Designing a nanobody against a DinB-like domain-containing protein

The target is a DinB-like domain-containing protein from the Bacteroidota/Chlorobiota group.

Target sequence: MSNEKTKALIKTYQMARNLSNYYISKMEGIDIHKVYEVNGVQMNSAYWILAHLVWTEHFLIVEGIGGESMGIEWLNDFGFGSAPDKIRNKPPIEEVKQRFEDVHNRSMDILNKLTDEQMKEGNNIEANFGGSKDKFHVLMHAIRHEPMHIGQLSWILKANGVRLT

Starting nanobody, numbered sequentially along the chain: QVQLVESGGGLVQAGGSLRLSCAASGSEIFYYGMGWYRQAPGKQREVVATSLSPLFIDYADSVKGRFTISRDNDKNTVDLQMNNLKPEDTADYYCRAREISASRAGLKYWGQGTQVTVSS

Co-folded model of the target and the binder:
């Protein structure tokens, strides 16, 4: 019946994505595969961050909320606990950017069709986020997760002399 | 593709403890949401504990505070520590791997099970 809560969360998620696109647009000209080391610890690369965001949106929204799969095989290496040095299949950055858009378009198609009642139903990935298995908490996790990784990207951009003004 | 073998089941007195272990081969558990399920005689299989990742762990209400799931990606194992066991915990216990890949979402692989009997 109502979809007011769902619309508010979708808008919040779209605002996060708009910010992500700004930082991603600033990656031109940097070594996206460089893995930085801080006190002997390997950090994430810009390439991994973008590919991981594609995996995460597909896992949380396309699978978790929509119950679907887009059949993008290379995403398998970019899930939980993945790292730049353990990637078996490394598609070109142009494909990663294309899938960033493709998965987002599918995610928006899925979310825009759902009511608040449907979003209270259990997710399809057996995930408990913040004490609930409903689809609302899956979307809330997507909202908080993407900016966290974009924050990591902003440090990489600064390390490459990119001004974020 | 992934094969799962459970061990550690047996007979234990109420209030006792057991540790179940699930050894995986043929694939790395890194690529799976892992879980423990149980089935008592005449009942449907039910979730006991899941580990989608080390950060995202969930338990059935009936076992919270008593059972702990843990994964060891280096040894390719998933364990279930079961403390303060009750007769109603008596069941066959199954390890499960769920594909979290974009291409094979939702595919599940099961072990053959290990029997746990809790005597009063």
């Amino acid at each position: 019946m109502s979809n007011e809560k769902t619309k508010a969360l979708i808008k919040t998620y779209q605002m996060a994505r708009n910010l992500s696109n700004y930082y991603i647009s600033k990656m031109e000209g940097i070594d996206i595969h460089k893995v930085y080391e801080v006190n002997g610890v390997q950090m994430n690369s810009a390439y991994w961050i973008l590919a991981h965001l594609v995996w995460t949106e597909h896992f949380l929204i396309v699978e978790g909320i929509g119950g679907e799969s887009m059949g993008i095989e290379w995403l398998n290496d970019f899930g939980f606990g993945s790292a730049p040095d353990k990637i078996r299949n490394k598609p070109p950055i142009e494909e990663v950017k294309q899938r960033f858009e493709d998965v987002h378009n599918r995610s928006m198609d899925i979310l825009n069709k759902l009511t608040d009642e449907q979003m209270k139903e259990g997710n399809n990935i057996e995930a408990n986020f913040g004490g609930s298995k409903d689809k609302f908490h899956v979307l809330m996790h997507a909202i908080r997760h993407e900016p966290m990784h974009i924050g990591q990207l902003s440090w990489i951009l600064k390390a490459n002399g990119v001004r974020l003004t | 593709q992934v094969q799962l073998v459970e061990s550690g089941g047996g007979l234990v007195q109420a209030g006792g403890s057991l540790r179940l272990s699930c050894a995986a081969s043929g694939s790395e558990i890194f690529y799976y949401g892992m879980g423990w399920y149980r089935q008592a005689p005449g009942k449907q299989r039910e979730v006991v504990a899941t580990s989608l990742s080390p950060l995202f762990i969930d338990y059935a209400d009936s076992v919270k505070g008593r059972f702990t799931i843990s994964r060891d990606n280096d040894k390719n194992t998933v364990d279930l520590q079961m403390n303060n066991l009750k007769p109603e915990d008596t069941a066959d216990y199954y390890c499960r791997a769920r594909e979290i890949s974009a291409s094979r979402a939702g595919l599940k692989y099961w072990g053959q099970g290990t029997q746990v009997t809790v005597s009063s």

Every structure here is a prediction, and every verdict on binding is inferred from those structures, not measured.

1. The first variant makes the swap Arg104Tyr in CDR3 of the starting design, which serves as the template, meaning the best design so far. Arg104 forms a salt bridge with Glu73 on a target helix. The variant scores below the template and is set aside. Its complex cannot be modelled reliably, so the tyrosine's contacts are unknown. A neutral ring cannot replace the charge pairing with a glutamate, which is a likely reason for the loss.

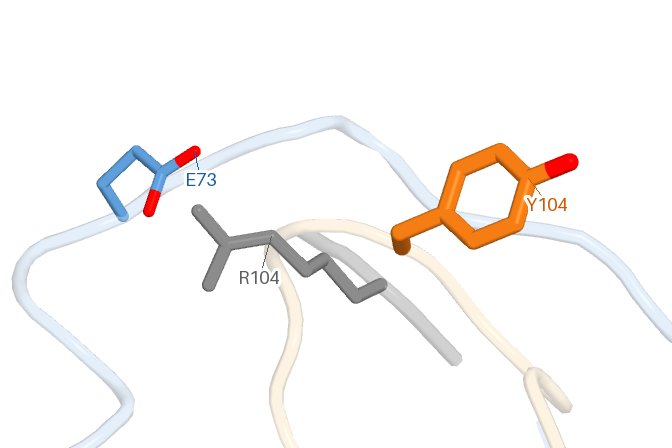
Arg104Tyr is shown with target Glu73, with the old side chain in gray, the new one in orange and target residues in blue. The close-ups each come from a single predicted structure, whose polar contacts are dashed; the text counts only contacts that most of the models share.

2. Asp58Asn changes a CDR2 residue that lies against two target loop residues, hydrogen bonding to Asn128 and forming a salt bridge with Lys133. Predicted binding is reduced, and the template stays. No dependable binding arrangement emerges for this variant. Asparagine keeps the size of aspartate and can still hydrogen bond, so suspicion falls on the missing negative charge opposite the target's lysine.

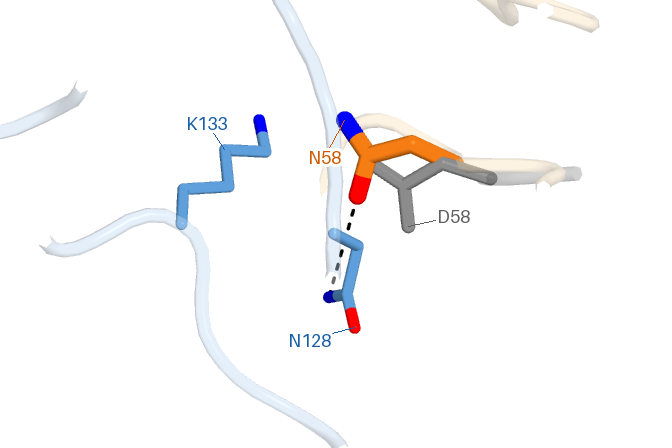
Asp58Asn is shown with target Asn128 and Lys133.

3. Asp58Asn now comes together with Ser101Met in CDR3. Asp58 engages target Asn128 and Lys133 as before, while Ser101 only grazes target Glu63 and Asn76. The pair scores far below the template and is dropped, again with no trustworthy model of the complex. Because Asp58Asn alone costs less, the methionine probably adds a penalty, perhaps by needing more room than the serine.

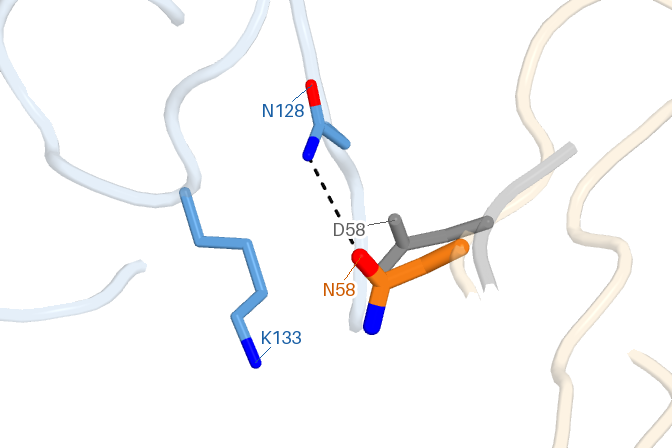
Asp58Asn is shown with target Asn128 and Lys133.

4. This variant combines Tyr31Trp in CDR1 with Arg98Glu in CDR3. Tyr31 has no consistent contact with the target, whereas Arg98 hydrogen bonds to the backbone of target Asn124 and rests against Ile125. The combination is computed to be strongly unfavorable and is not kept. The binder's placement is too uncertain to read contacts from. Putting a negative charge near the target loop that carries Glu126 could well be repulsive, but the two swaps cannot be separated here.

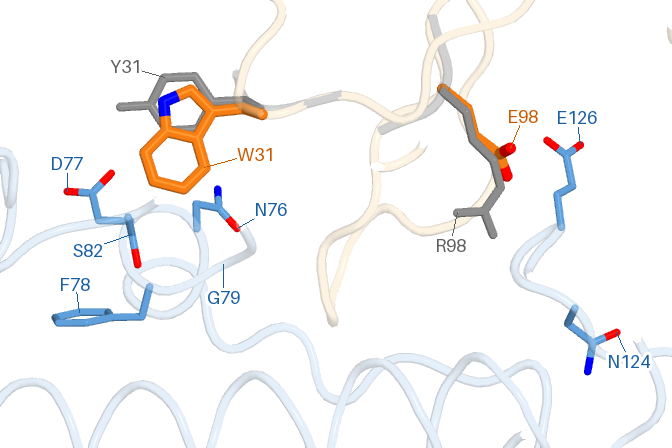
Tyr31Trp and Arg98Glu are shown with the variant laid onto the earlier design's pose, near target residues including Asn76, Asp77, Asn124 and Glu126.

5. Ala102Leu enlarges a CDR3 residue that sits against target His58 and Leu75 and makes backbone hydrogen bonds to target Ser69 and Asn76. The variant outperforms the template in silico and takes its place. Leu102 has different neighbors: it lies against target Glu63 and Gly67, and its backbone hydrogen bonds to Glu63. Elsewhere, the binder's Tyr31 gains a hydrogen bond to target Asp77, and its Arg98 now contacts target Glu126 and forms a salt bridge with it. The larger side chain seems to reseat the loop, so the benefit may be spread across the interface.

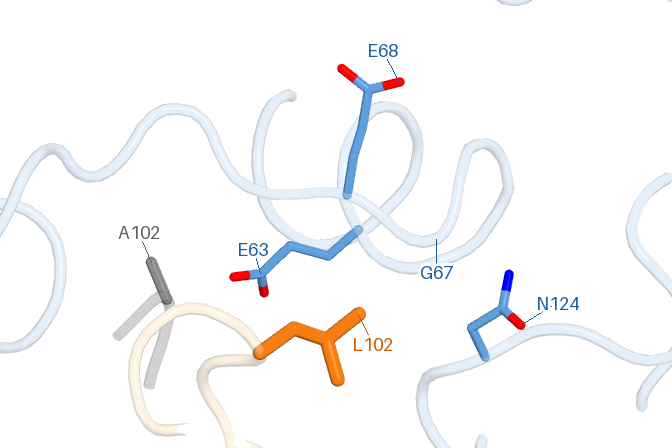
Ala102Leu is shown with the old binder laid onto the new pose, near target Glu63, Gly67, Glu68 and Asn124.

6. Glu99Phe replaces a CDR3 residue that makes no lasting contact with the target. Predicted binding is greatly improved, and this variant becomes the template, carrying Leu102 with it. Phe99 rests against Asn76 on a target helix. The binder's Glu28 also gains a salt bridge with target Arg88, while its Phe30 loses contact with target Phe80. The ring probably helps by covering surface that the glutamate leaves unused. Removing a negative charge may also suit a site lined with acidic residues, including the target's Glu63, Glu73 and Asp77.

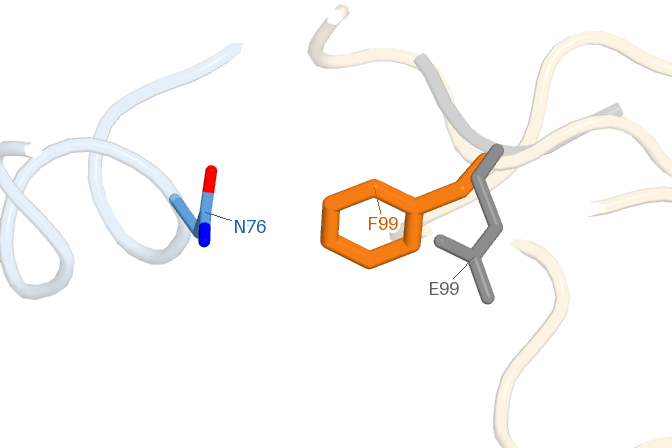
Glu99Phe is shown with target Asn76.

7. In CDR2, Phe56Lys alters a ring that nestles against target Phe80, Phe129 and His141. This variant falls far below the template in silico and is discarded. Lys56 hydrogen bonds to the backbone of target Asn128 but keeps none of the ring's contacts. The neighboring binder residue Asp58 also loses its hydrogen bond to Asn128 and its close fit against Asn128 and Lys133. A flexible, charged chain is probably a poor substitute for a flat, nonpolar face among aromatic rings.

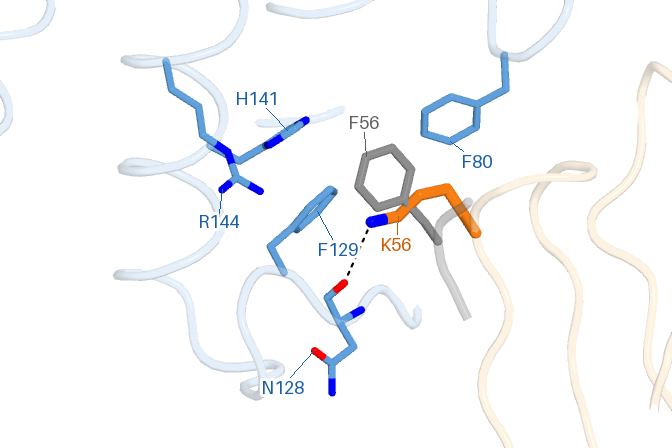
Phe56Lys is shown with target Phe80, Asn128, Phe129, His141 and Arg144.

8. Ser101Thr adds a methyl group to a CDR3 serine that, in the present template, hydrogen bonds to Glu63 on a target helix. The swap is computed to be strongly unfavorable, so the serine stays. Thr101 still touches Glu63, but the hydrogen bond is gone. Threonine has a hydroxyl too, which suggests a problem of geometry: its branched side chain may be unable to aim that group at the carboxylate in the space available.

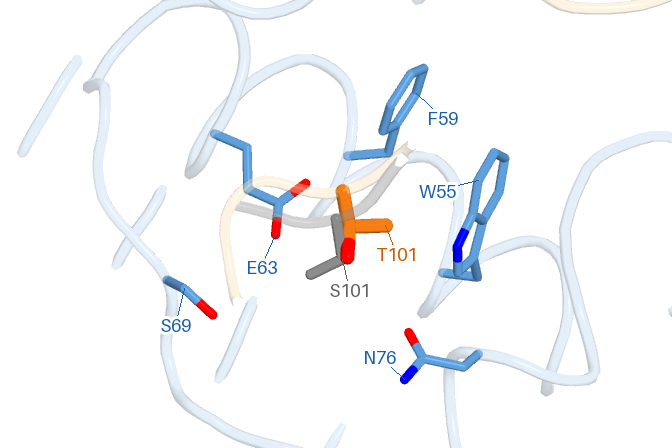
Ser101Thr is shown with target Trp55, Phe59, Glu63, Ser69 and Asn76.

9. Arg96His changes a residue at the base of CDR3 that forms a salt bridge with target Glu126. Predicted binding is essentially unchanged, and the template is retained. His96 makes no regular contact with the target. The binder's Leu52 also loses contact with target Phe80, and its Asp58 loses its hydrogen bond and close fit to target Asn128. The contacts do not explain why all this costs so little. One possibility is that the binder's Arg98, which also pairs with Glu126, makes Arg96 partly redundant.

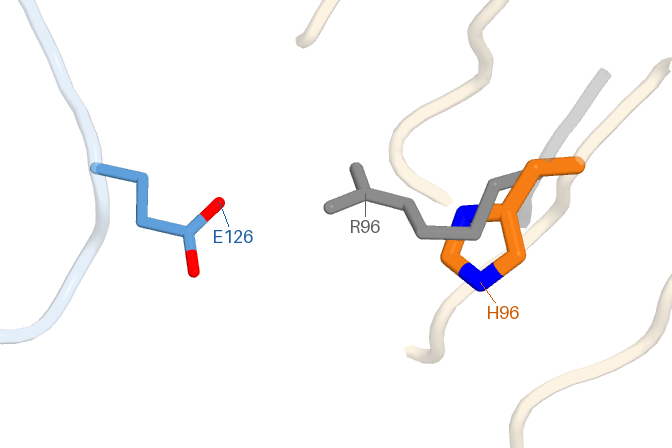
Arg96His is shown with target Glu126.

10. Ser101Lys puts a long, positively charged side chain in place of the CDR3 serine that hydrogen bonds to target Glu63. The variant scores far below the template and is not carried forward. The modelled complex is too uncertain to show where the lysine goes. Although lysine could in principle pair with a glutamate, the results with methionine, threonine and lysine together suggest that this position has little room for anything larger than serine.

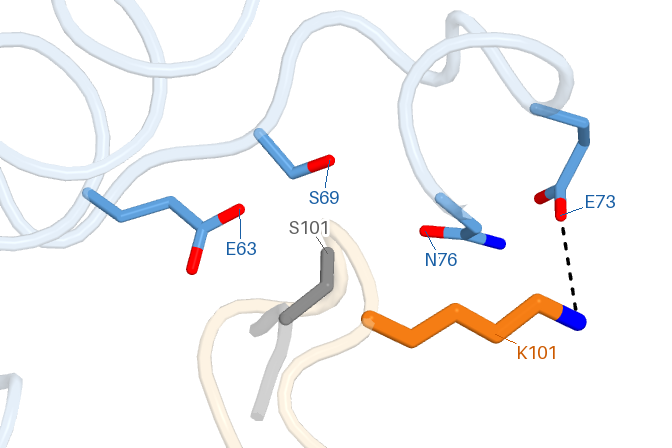
Ser101Lys is shown with target Glu63, Ser69, Glu73 and Asn76.

11. Ser103Arg lengthens a CDR3 residue that now only brushes target Glu63, Ser69 and Glu73. The variant underperforms in silico, leaving the template as it is. Arg103 does lie against target Gly71 and forms a salt bridge with Glu73, so the new contacts do not account for the decline. The binder's Arg104 already pairs with that glutamate in the template, and a second arginine may compete with it. An added salt bridge is no guarantee of a better design.

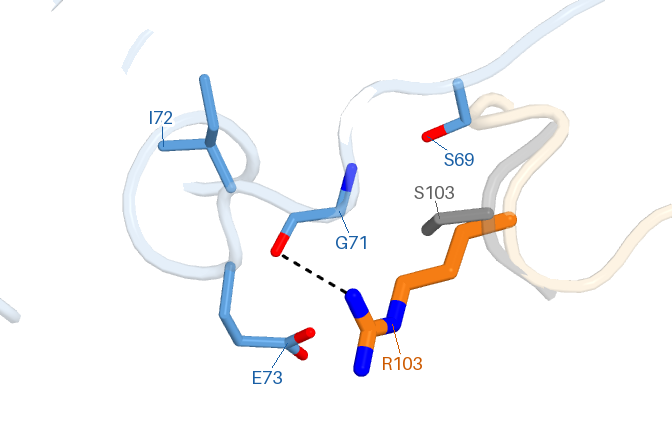
Ser103Arg is shown with target Ser69, Gly71, Ile72 and Glu73.

12. Asp58Ala removes the CDR2 carboxylate that hydrogen bonds to target Asn128 and pairs with Lys133. Predicted binding is reduced, and the aspartate is kept. Ala58 makes only faint contact with Asn128 and no longer reaches Lys133. Both neutral replacements, asparagine and alanine, fare worse than aspartate, while variant 9 tolerates losing the Asn128 contacts. The charge pairing with Lys133 is therefore likely to be the more important interaction.

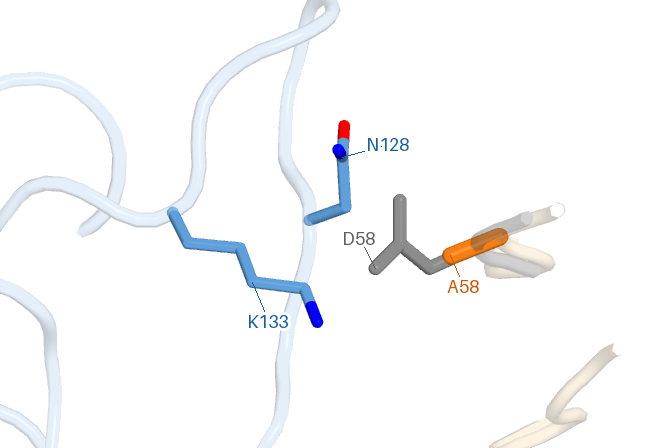
Asp58Ala is shown with target Asn128 and Lys133.

13. Gly33Thr in CDR1 is paired with Ile100Leu in CDR3. Gly33 has no persistent contact with the target, and Ile100 lies against target Phe59 and Phe80. The variant scores above the template and replaces it, so both swaps are carried forward. Thr33 lightly touches target Ile125 and Glu126, Leu100 keeps the contact with Phe59 but not with Phe80, and the binder's Leu52 gains contact with target Glu126. Threonine may fill a small gap, or leucine may let CDR3 settle more comfortably. Neither is tested alone, so the gain belongs to the pair.

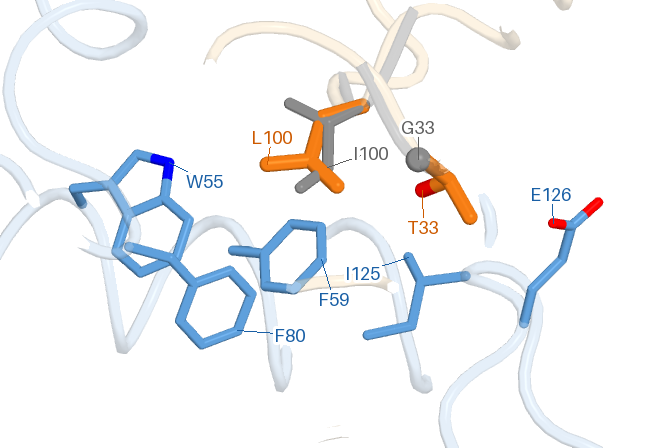
Gly33Thr and Ile100Leu are shown with target Trp55, Phe59, Phe80, Ile125 and Glu126.

14. Two CDR1 swaps come together, Glu28Gln and Thr33Ser. Glu28 forms a salt bridge with target Arg88, and Thr33 skims target Ile125 and Glu126. The variant scores about level with the template and is not adopted. Gln28 has no stable contact with the target, while Ser33 hydrogen bonds to Glu126. From this variant alone, either both changes matter little or a gain at one position offsets a loss at the other.

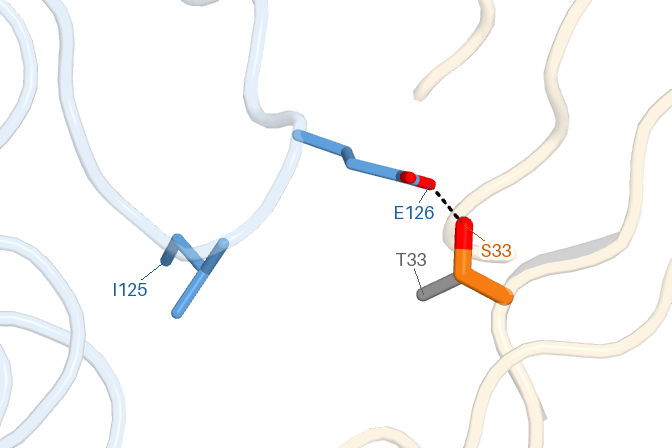
Thr33Ser is shown with target Ile125 and Glu126.

15. Thr33Ser is now made by itself, trimming the threonine that lightly touches target Ile125 and Glu126. Predicted binding is again about unchanged, and Thr33 stays. Ser33 forms the same hydrogen bond to Glu126 without any clear benefit, perhaps because water serves these polar groups just as well. Since the outcome is similar with or without Glu28Gln, the binder's salt bridge to target Arg88 appears to contribute little.

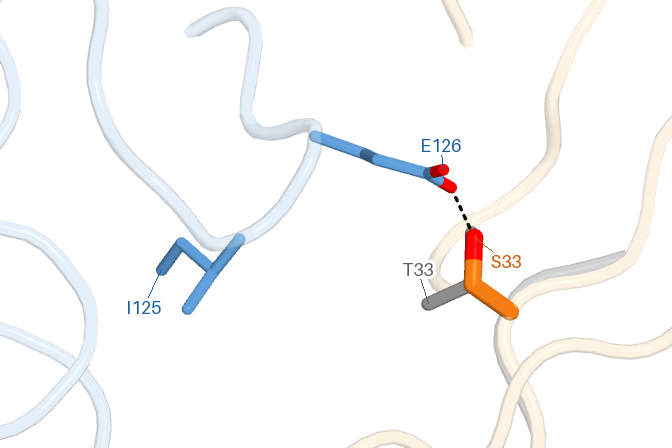
Thr33Ser is shown with target Ile125 and Glu126.

16. Leu102Pro changes the CDR3 leucine that rests against target Glu63 and Gly67 and hydrogen bonds to Glu63 through its backbone. The variant underperforms by a wide margin in silico and is set aside. Pro102 has only marginal contact with target Glu63 and Ser69. The binder's Ser101 gains a hydrogen bond to target Asn76, but its Arg98 loses the salt bridge with target Glu126. Proline has no backbone NH to donate and restricts the shape of a loop, which probably explains both the lost bond to Glu63 and the disturbance further away.

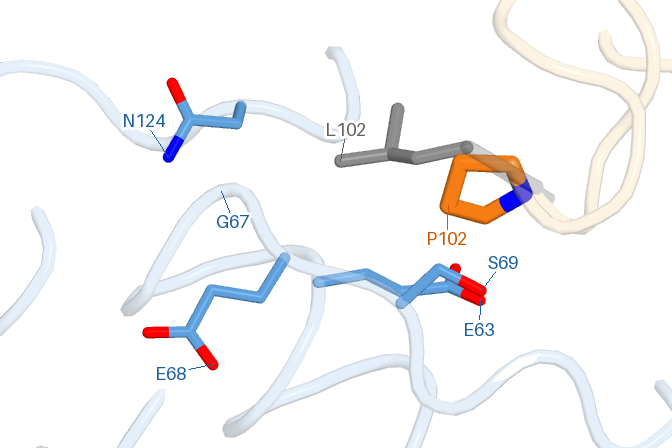
Leu102Pro is shown with target Glu63, Gly67, Glu68, Ser69 and Asn124.

17. Phe56Tyr adds a hydroxyl to the CDR2 ring that sits among target Phe80, Phe129 and His141. The swap is computed to be roughly neutral, and the template keeps phenylalanine. Tyr56 contacts the same target residues. Set beside the lysine result, this suggests that the aromatic ring is what matters, with the hydroxyl tolerated but adding little.

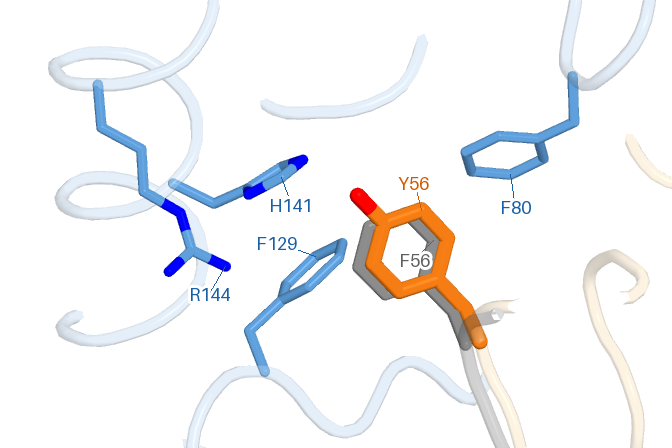
Phe56Tyr is shown with target Phe80, Phe129, His141 and Arg144.

18. Tyr31Trp is made alone in CDR1, where Tyr31 now lies against target Asn76 and hydrogen bonds to Asp77 and Arg88. The variant scores below the template and is not kept. Trp31 rests against Asn76 and Asp77 but makes neither hydrogen bond. The larger ring apparently cannot make up for the tyrosine hydroxyl, which can both donate to an acid and accept from an arginine.

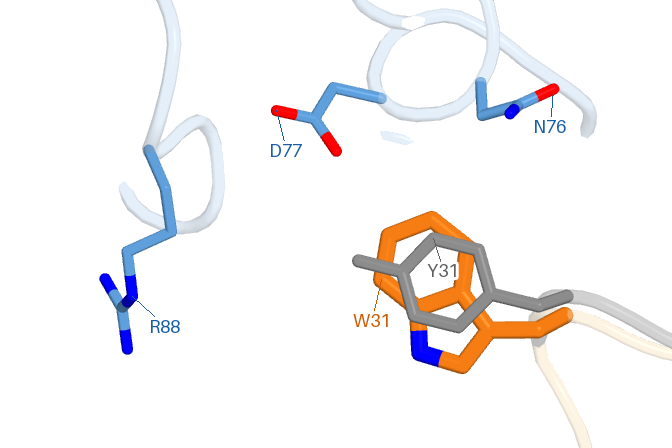
Tyr31Trp is shown with target Asn76, Asp77 and Arg88.

The best design overall is variant 13, which differs from the starting nanobody by Gly33Thr, Glu99Phe, Ile100Leu and Ala102Leu. It scores far above the start, and its interface is predicted with confidence.

Final sequence: QVQLVESGGGLVQAGGSLRLSCAASGSEIFYYTMGWYRQAPGKQREVVATSLSPLFIDYADSVKGRFTISRDNDKNTVDLQMNNLKPEDTADYYCRARFLSLSRAGLKYWGQGTQVTVSS

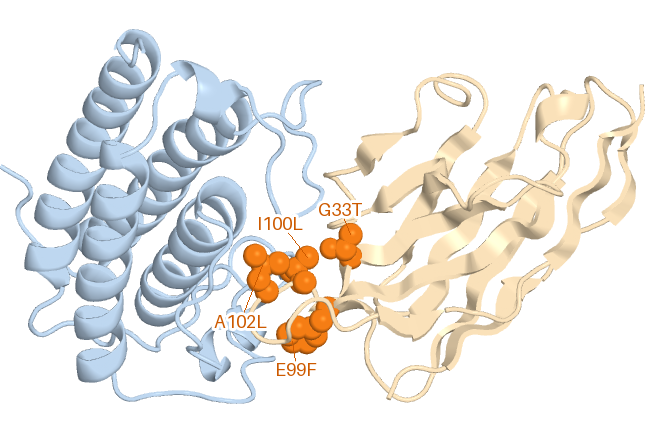
The whole final complex is shown with the target in pale blue, the binder in pale orange and the side chains that differ from the start as orange spheres.

Against this target, the predictions favor a CDR3 that combines nonpolar bulk with precisely placed polar groups. That means phenylalanine at binder position 99 against target Asn76, a small serine at 101 bonding to target Glu63, and leucine at 102 with its backbone free to bond to the same glutamate. Leucine at 100, against target Phe59, is supported only jointly with threonine at 33, where serine does about as well. Arginine at 104 suits target Glu73, and arginine at 98 pairs with target Glu126, though it is never changed on its own.

In the other loops, the predictions favor phenylalanine or tyrosine at binder position 56 for target Phe80, Phe129 and His141, aspartate at 58 for target Lys133, and tyrosine at 31 for target Asp77 and Arg88. The salt bridges from the binder's Glu28 and Arg96 each appear dispensable. The computed outcomes argue against lysine at 56, loss of charge at 58 or 104, larger side chains at 101, proline at 102, arginine at 103 and tryptophan at 31.